# Reading a nanobody interface on thymidine kinase

A lone phenylalanine sits on a strand at this site on thymidine kinase from Alphaproteobacteria, the enzyme that phosphorylates thymidine. The site's strands offer mostly nonpolar side chains, while its helices and loops supply the charged ones. The binder is a nanobody, and every effect on binding described here is predicted from computed structures rather than measured.

Target sequence: MRGSLEVIAGPMFAGKTSALLKKAREFKDEMVLIKPSFDTRYGICEIKTHDGVAAAAFNLSNTDEILASEAIGKAKAVFFDEIQFFTEPYFGGDIVACIKTLMDRGISIVCCGLDMNWKGEAFEIVSKLKAFADCNTMLKSRCAVCNEPAIYSHKRTGQGASIELGAEELYEPRCAKHFPYSPVYEAVNSSQDEEQGDLFDV

Starting nanobody: DVQLVESGGGLVQPGGSLRLSCAASESISNFLSVAWYRQGPGEQRELVAVISLDLNIGYADSVKGRFTISRDNAKNMVYLLMSNLRPEDTAVYYCNRLLSSPWGQGTQVTVSS

This is the structural model for those sequences.
Amino acid sequence: MRGSLEVIAGPMFAGKTSALLKKAREFKDEMVLIKPSFDTRYGICEIKTHDGVAAAAFNLSNTDEILASEAIGKAKAVFFDEIQFFTEPYFGGDIVACIKTLMDRGISIVCCGLDMNWKGEAFEIVSKLKAFADCNTMLKSRCAVCNEPAIYSHKRTGQGASIELGAEELYEPRCAKHFPYSPVYEAVNSSQDEEQGDLFDV
Amino acid sequence: DVQLVESGGGLVQPGGSLRLSCAASESISNFLSVAWYRQGPGEQRELVAVISLDLNIGYADSVKGRFTISRDNAKNMVYLLMSNLRPEDTAVYYCNRLLSSPWGQGTQVTVSS
Repeated sequence: MRGSLEVIAGPMFAGKTSALLKKAREFKDEMVLIKPSFDTRYGICEIKTHDGVAAAAFNLSNTDEILASEAIGKAKAVFFDEIQFFTEPYFGGDIVACIKTLMDRGISIVCCGLDMNWKGEAFEIVSKLKAFADCNTMLKSRCAVCNEPAIYSHKRTGQGASIELGAEELYEPRCAKHFPYSPVYEAVNSSQDEEQGDLFDV
Repeated sequence: DVQLVESGGGLVQPGGSLRLSCAASESISNFLSVAWYRQGPGEQRELVAVISLDLNIGYADSVKGRFTISRDNAKNMVYLLMSNLRPEDTAVYYCNRLLSSPWGQGTQVTVSS
């Protein structure tokens, strides 16, 4: 029987990793958790949960390592954290095709990651996975400015590469009204010329 | 229901060595990952080392270079060799399959300064 695919997407600070790990705990020791690593080809990243139980994630560098793994081959489910990073220069091979192959082997897949970069541009990998996923979950955070639901990851410096590892302290969640690359932001912040519309409610 | 029993703890001087053992009630050749955790007084349980079925190994930064995890599938044992022990390594040590419950009794390691 073909495995299922769930994609958990959203901005930074939306609780994506916590949601991923909550699902991983349901599989207990019948799952493998994979996280990209840029420091080593071997090793396991520590992931702490709310209840204090740390999880381990495998650092894999390419699709061949995934497909050759005995642990993954015996798993009922494979969990990918930070799926947007499974591309060059951080990861070799076509992760989307790899996920389809694992599903054809009867392995269920849960991925989480950013759907957009800090400029509001879609990550292609996430878009491709969402297109054939059996379940798409969109998580939201709270806007750092107004506390309304937020779907954007704003980089406070406004500079740098579109995809960067670490430095979460440089980011904060924003709603469309408070995200500089949103069309809504431009409309709200140019509304000085359009404030006449607000006077109708007197 | 798989049971994992820790042993090999004790009192040791700083710079000393201990080998902890984790005995499984079932064959470990199908365990995807087995890990050692530790919990100091008033602390949260933290991951110390993990070894996968593919023999991929990970260590917490605080023990890297000093601790060695290994598995012996024929004996149904997982080991943690601890070298150059420090007072900060004092804790109850647990082994478990990743994200599994319940926890065993653990084995106490005390590094006296």

Numbering runs sequentially along each chain and follows no antibody scheme. At the start, all three binding loops engage the target. In CDR1, Leu32 lies between target Met31 and the helix carrying Ala71 and Lys74. In CDR2, Ser52 rests on that phenylalanine, target Phe58, while binder Leu53 and Asp54 meet the helix. In CDR3, Arg97 forms a salt bridge with target Asp29, and binder Leu98 and Leu99 cover nonpolar surface.

Each step makes one or two substitutions in the current lead, the best nanobody so far.

## The leucines of CDR1 and CDR3

Step 1 changes leucine 32 to serine, and predicted binding is much weaker. Leu32 touches target Glu30, Met31, Ala71, Lys74 and Ala75, bridging two stretches of chain. The serine variant cannot be placed reliably, probably because a short polar side chain leaves that space unfilled. Leucine stays.

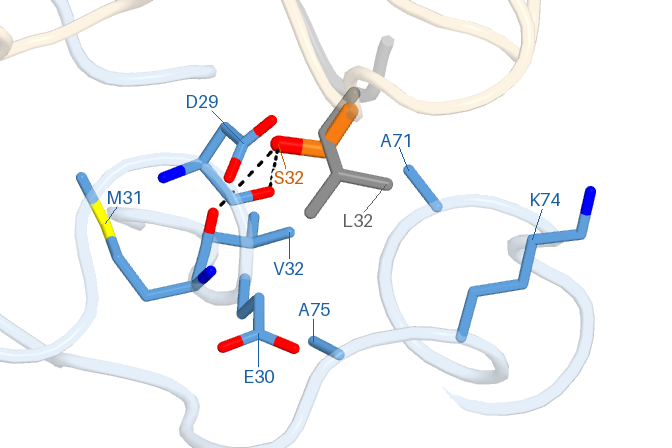
Leucine 32 to serine near target Met31, Ala71 and Lys74, with the old side chain gray, the new one orange and target residues blue. In every panel, a dashed line is a polar contact in that particular model; the description keeps to bonds found in a majority of the models.

Step 2, leucine 98 to tryptophan, is predicted to destabilize the complex greatly. Leu98 lies against target Ala55 and Ala56, whose small side chains allow a close approach. A bulky indole may not fit there, though the variant yields no dependable structure to check. The starting design remains the current lead.

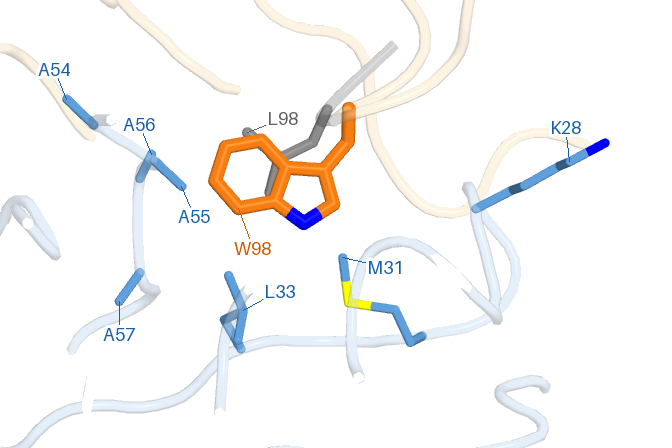
Leucine 98 to tryptophan beside target Met31, Ala55 and Ala56.

## CDR2 beside target Ile44

Step 3 takes glycine 58 to glutamine, and the variant is predicted to bind more tightly. Glycine only grazes target Gly43 and Ile44, whereas glutamine rests against Ile44 and hydrogen-bonds to the backbone of target Cys45 and Ala57. Its amide seems to reach polar groups that glycine cannot. Elsewhere, binder Lys64 gains a hydrogen bond to the backbone of target Thr40, and binder Asp54 loses its packing against target Ala71. Gln58 is carried forward.

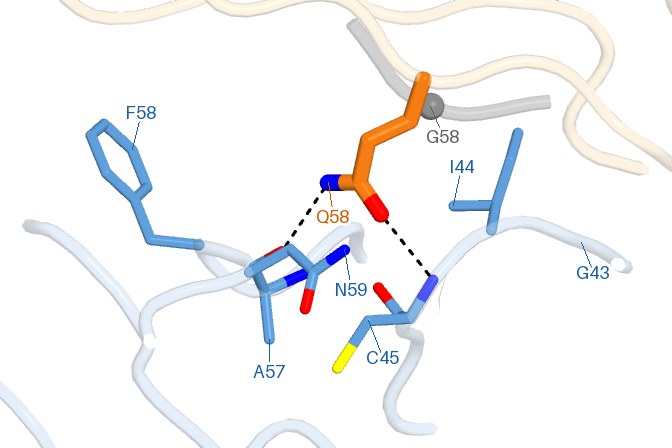
Glycine 58 to glutamine with target Ile44, Cys45 and Ala57.

## The target helix and the surface around Met31

Step 4 combines leucine 53 to aspartate with leucine 98 to isoleucine, and predicted binding is far weaker. In the current lead, Leu53 covers target Glu70, Ala71 and Lys74, and binder Leu98 touches target Ala56. Aspartate would trade nonpolar surface for a negative charge near Glu70, and isoleucine branches closer to the backbone. With no trustworthy model of the complex, either could be responsible, and neither is kept.

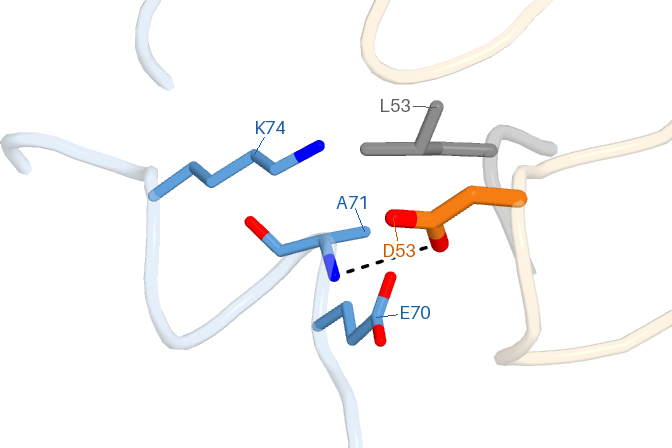
Leucine 53 to aspartate facing target Glu70, Ala71 and Lys74.

In step 5, serine 33 to tryptophan and aspartate 54 to tyrosine are together predicted to destabilize the complex severely. Ser33 only brushes target Phe58, but binder Asp54 hydrogen-bonds to target Ser69 and the backbone of Glu70 and Ala71. A carboxylate suits the exposed backbone amides at the start of a helix, which may outweigh repulsion from Glu70. The variant's placement is uncertain, so lost bonds and added bulk are both plausible causes. The pair is dropped.

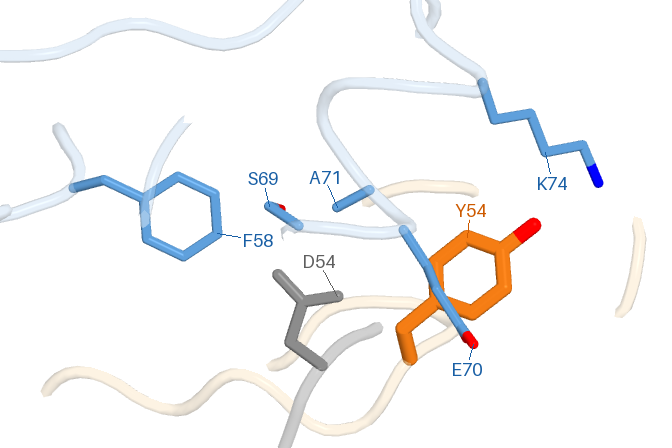
Aspartate 54 to tyrosine near target Ser69, Glu70 and Ala71.

Step 6 pairs serine 33 to proline with leucine 99 to aspartate, and this variant is predicted to bind much more weakly. Ser33 has little contact to lose, while Leu99 touches target Ala24, Arg25, Met31 and Ala55 in the current lead. No convincing binding arrangement emerges. Proline may distort the backbone, or aspartate may sit poorly against nonpolar atoms. The current lead stands.

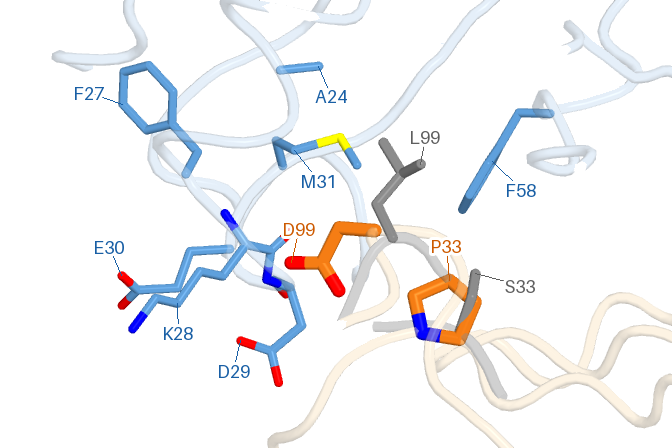
Leucine 99 to aspartate and serine 33 to proline, laid onto the earlier design's pose, with target Ala24, Met31 and Phe58.

With leucine 53 to glutamate and leucine 99 to valine in step 7, predicted binding is again far weaker. The model cannot settle where this variant sits. Glutamate would put another acid near target Glu70, and valine may fall short of target Met31 and Ala55. Both are discarded. Acids at binder position 53 look unfavorable, although neither has been tested alone.

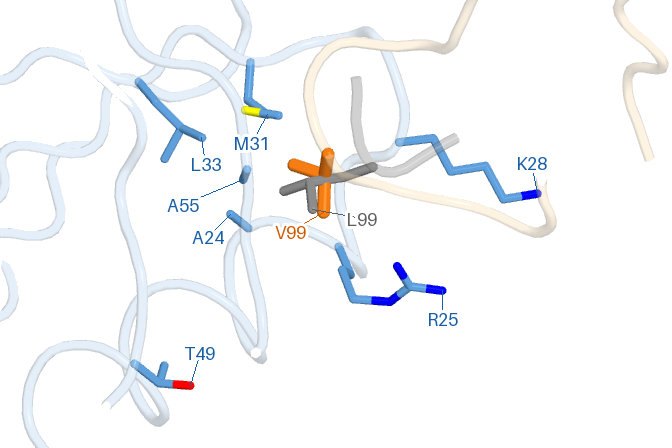
Leucine 99 to valine among target Ala24, Arg25, Met31 and Ala55.

## The flank of CDR2 and the CDR3 loop

Step 8, tyrosine 59 to phenylalanine, is predicted to stabilize the complex. Either ring merely skims target Gly43 and Ile44, so direct contacts do not explain the gain. Elsewhere, binder Asp54 regains target Ala71 and binder Leu98 reaches target Met31, while the bond from binder Lys64 to target Thr40 disappears. Phe59 joins the current lead.

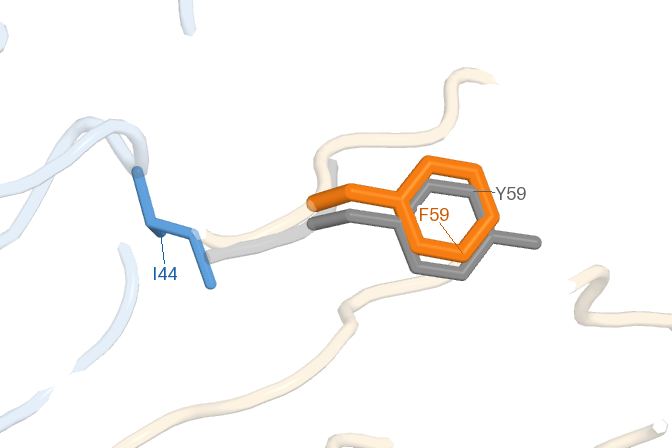
Tyrosine 59 to phenylalanine beside target Ile44.

Step 9 introduces asparagine 56 to arginine and serine 100 to alanine, and predicted binding is stronger. Arginine lies against target Leu60, which asparagine hardly reaches. Alanine meets target Lys28 and Asp29, where serine has no lasting contact. Binder Asp54 gives up its packing against target Glu70. Each substitution adds contact surface, so the credit cannot be divided, and both are kept.

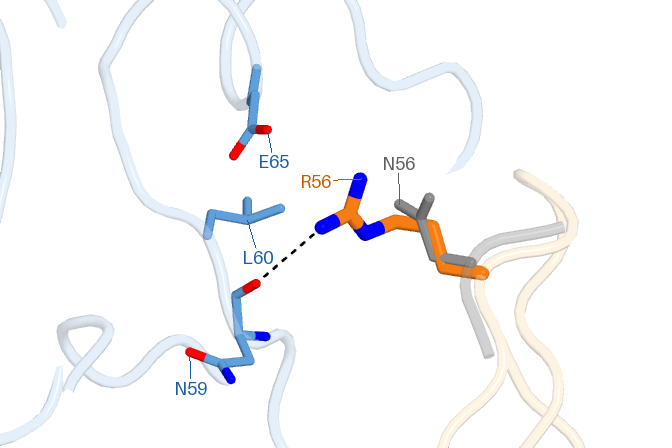
Asparagine 56 to arginine near target Asn59, Leu60 and Glu65.

Step 10 returns glutamine 58 to glycine and phenylalanine 59 to tyrosine, which is predicted to destabilize the complex greatly. The glutamine's hydrogen bonds and close contact with target Ile44 vanish, and tyrosine finds no steady partner. Farther away, binder Asn30 loses its hydrogen bond to target Lys74, and binder Leu99 leaves target Arg25, suggesting that the disturbance spreads. The current lead is unchanged.

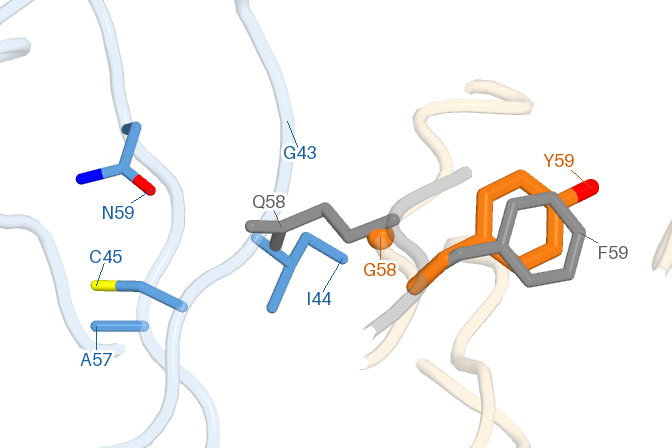
Glutamine 58 to glycine and phenylalanine 59 to tyrosine with target Gly43, Ile44, Cys45 and Ala57.

Step 11 changes only glutamine 58 to glycine, and predicted binding is about the same. The glutamine's bonds are lost, but the nanobody shifts and Arg56 gains target Gly43, Ile44 and Phe58, while binder framework residues Tyr37 and Leu47 lose contacts. Arginine may be compensating, which would explain why glutamine matters in step 3, before Arg56 is present. The contrast with step 10 also supports Phe59, at least beside glycine. The current lead keeps Gln58.

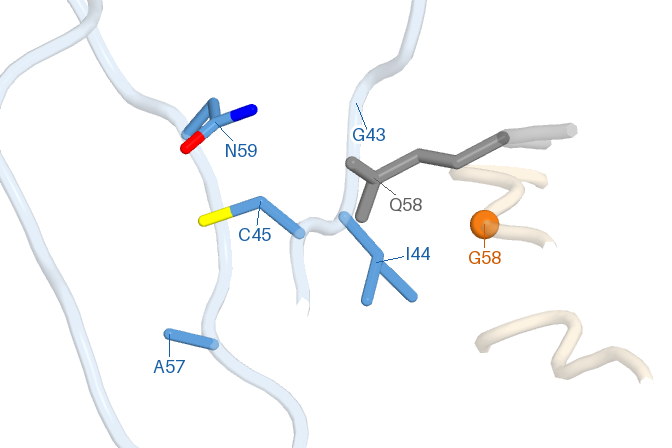
Glycine replacing glutamine 58 near target Ile44, Cys45 and Ala57.

Step 12 brings glutamine 58 to leucine and alanine 100 to valine, and the variant is predicted to bind far more weakly. Leucine touches target Cys45 but cannot make the amide's hydrogen bonds, and valine meets the same residues as alanine. Binder Leu47 and Val50 both lose target Ile44, although binder Arg56 gains target Phe58. Leucine may take up room without anchoring anything, but valine's bulk could also contribute. Neither is adopted.

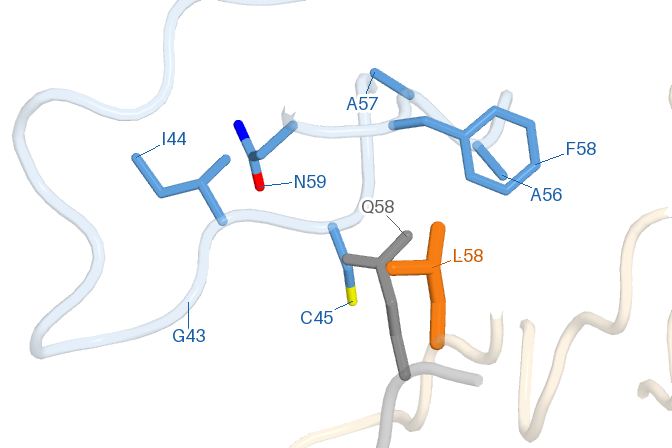
Glutamine 58 to leucine beside target Ile44, Cys45 and Ala57.

In step 13, valine 50 to leucine with leucine 99 to valine makes predicted binding much weaker. Val50 sits against target Ile44 and Ala56, and binder Leu99 against target Arg25, Met31 and Ala55. The variant has no reliable placement, perhaps because one spot is crowded or the other underfilled. Both substitutions are set aside.

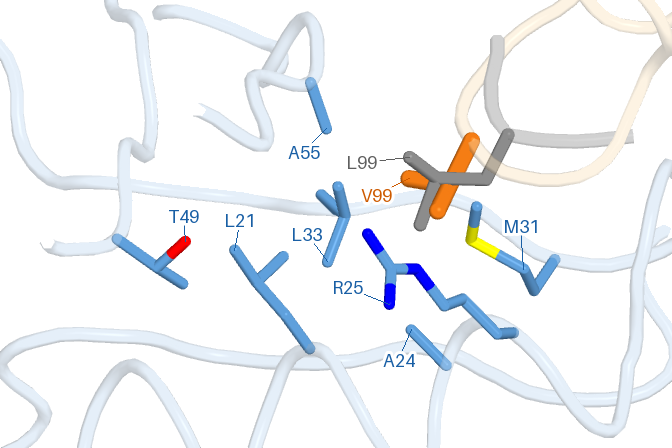
Leucine 99 to valine near target Arg25, Met31 and Ala55.

Step 14 combines glutamine 58 to glycine with leucine 99 to asparagine, and the pair is predicted to stabilize the complex. Asparagine leaves the leucine's partners and rests against target Lys28, while glycine scarcely reaches target Ile44. The nanobody shifts, bringing Arg56 onto target Gly43 and Ile44. The backbone of binder Ser29 replaces Asn30 in bonding to target Lys74, and binder Tyr37 and Leu47 again lose contacts.

Because glycine alone is neutral in step 11, asparagine appears to supply the gain in this setting. An uncharged polar side chain may suit the shifted position better than leucine. Both substitutions enter the current lead.

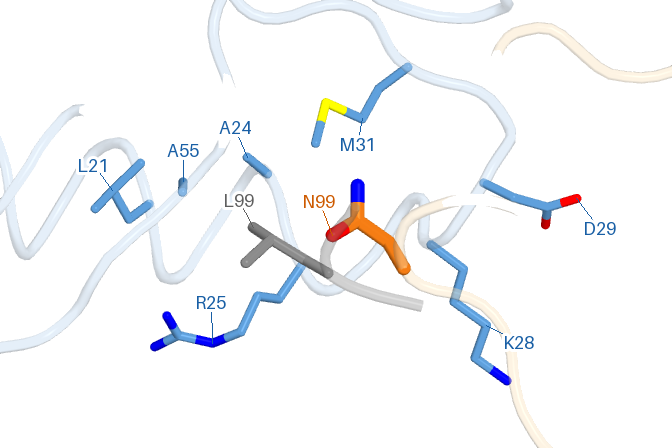
Leucine 99 to asparagine with target Arg25, Lys28, Met31 and Ala55.

## Around target Glu65 and Lys74

Step 15 changes arginine 56 to phenylalanine, and predicted binding is far weaker. In the current lead, arginine lies along target Gly43, Ile44, Phe58 and Leu60, hydrogen-bonds to the backbone of target Asn59 and forms a salt bridge with target Glu65. The ring retains only the Phe58 and Leu60 contacts. Backbone bonds from binder Ser29 and Ile57 also disappear, and new CDR3 contacts do not compensate. The position seems to need both length and a charged tip, so arginine stays.

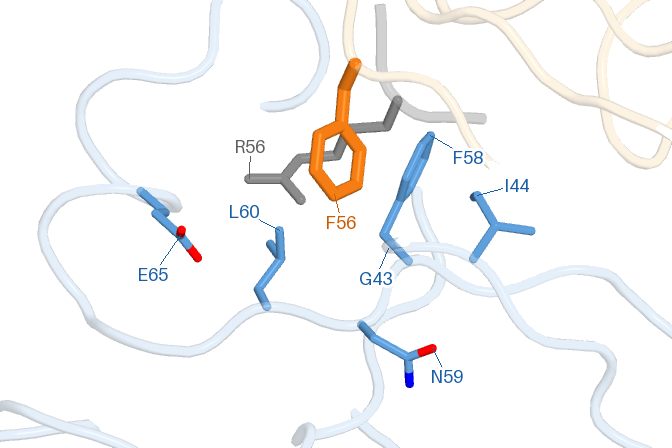
Arginine 56 to phenylalanine among target Phe58, Asn59, Leu60 and Glu65.

Step 16, leucine 32 to arginine, is predicted to destabilize the complex severely. Leu32 still nestles among target Glu30, Met31, Ala71, Lys74 and Ala75, whereas the arginine variant cannot be positioned with confidence. Despite the nearby glutamate, this result and the serine in step 1 suggest a compact nonpolar pocket. Leucine is retained.

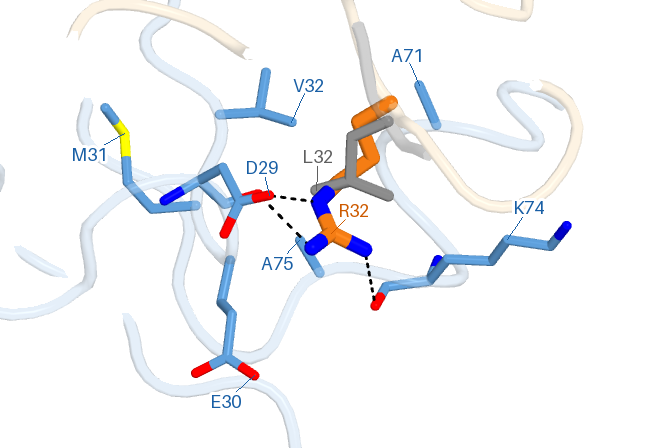
Leucine 32 to arginine near target Glu30, Met31, Ala71 and Lys74.

## The whole interface

The best design overall comes from step 14. Its interface is modelled with confidence, and it is predicted to bind far more tightly than the starting nanobody. It differs by Arg56, Phe59, Asn99 and Ala100, with position 58 back at glycine.

Final nanobody: DVQLVESGGGLVQPGGSLRLSCAASESISNFLSVAWYRQGPGEQRELVAVISLDLRIGFADSVKGRFTISRDNAKNMVYLLMSNLRPEDTAVYYCNRLNASPWGQGTQVTVSS

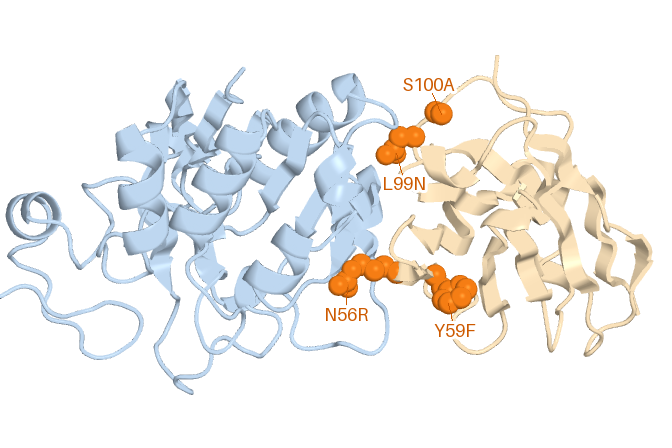
The final complex, with the target pale blue, the binder pale orange and side chains that differ from the start as orange spheres.

At the target helix, the predictions favor medium-sized nonpolar side chains, Leu32 and probably Leu53, alongside a hydrogen-bond acceptor like Asp54. Across target Phe58, they favor the long, positive Arg56 reaching to target Glu65. Binder position 59 does better as phenylalanine than tyrosine and ends up against target Tyr42. Position 58 accepts glutamine, or glycine when Arg56 and Phe59 are present. In CDR3, the favored design keeps Arg97 paired with target Asp29 and Leu98 on target Ala56, with the small Asn99 and Ala100 against the charged target loop.

The predictions argue against serine or arginine at binder position 32, tryptophan at 98 and phenylalanine at 56. Acids at 53 or 99, proline or tryptophan at 33, tyrosine at 54, leucine at 50 or 58, and valine at 99 or 100 also deserve caution, though that evidence comes only from paired substitutions.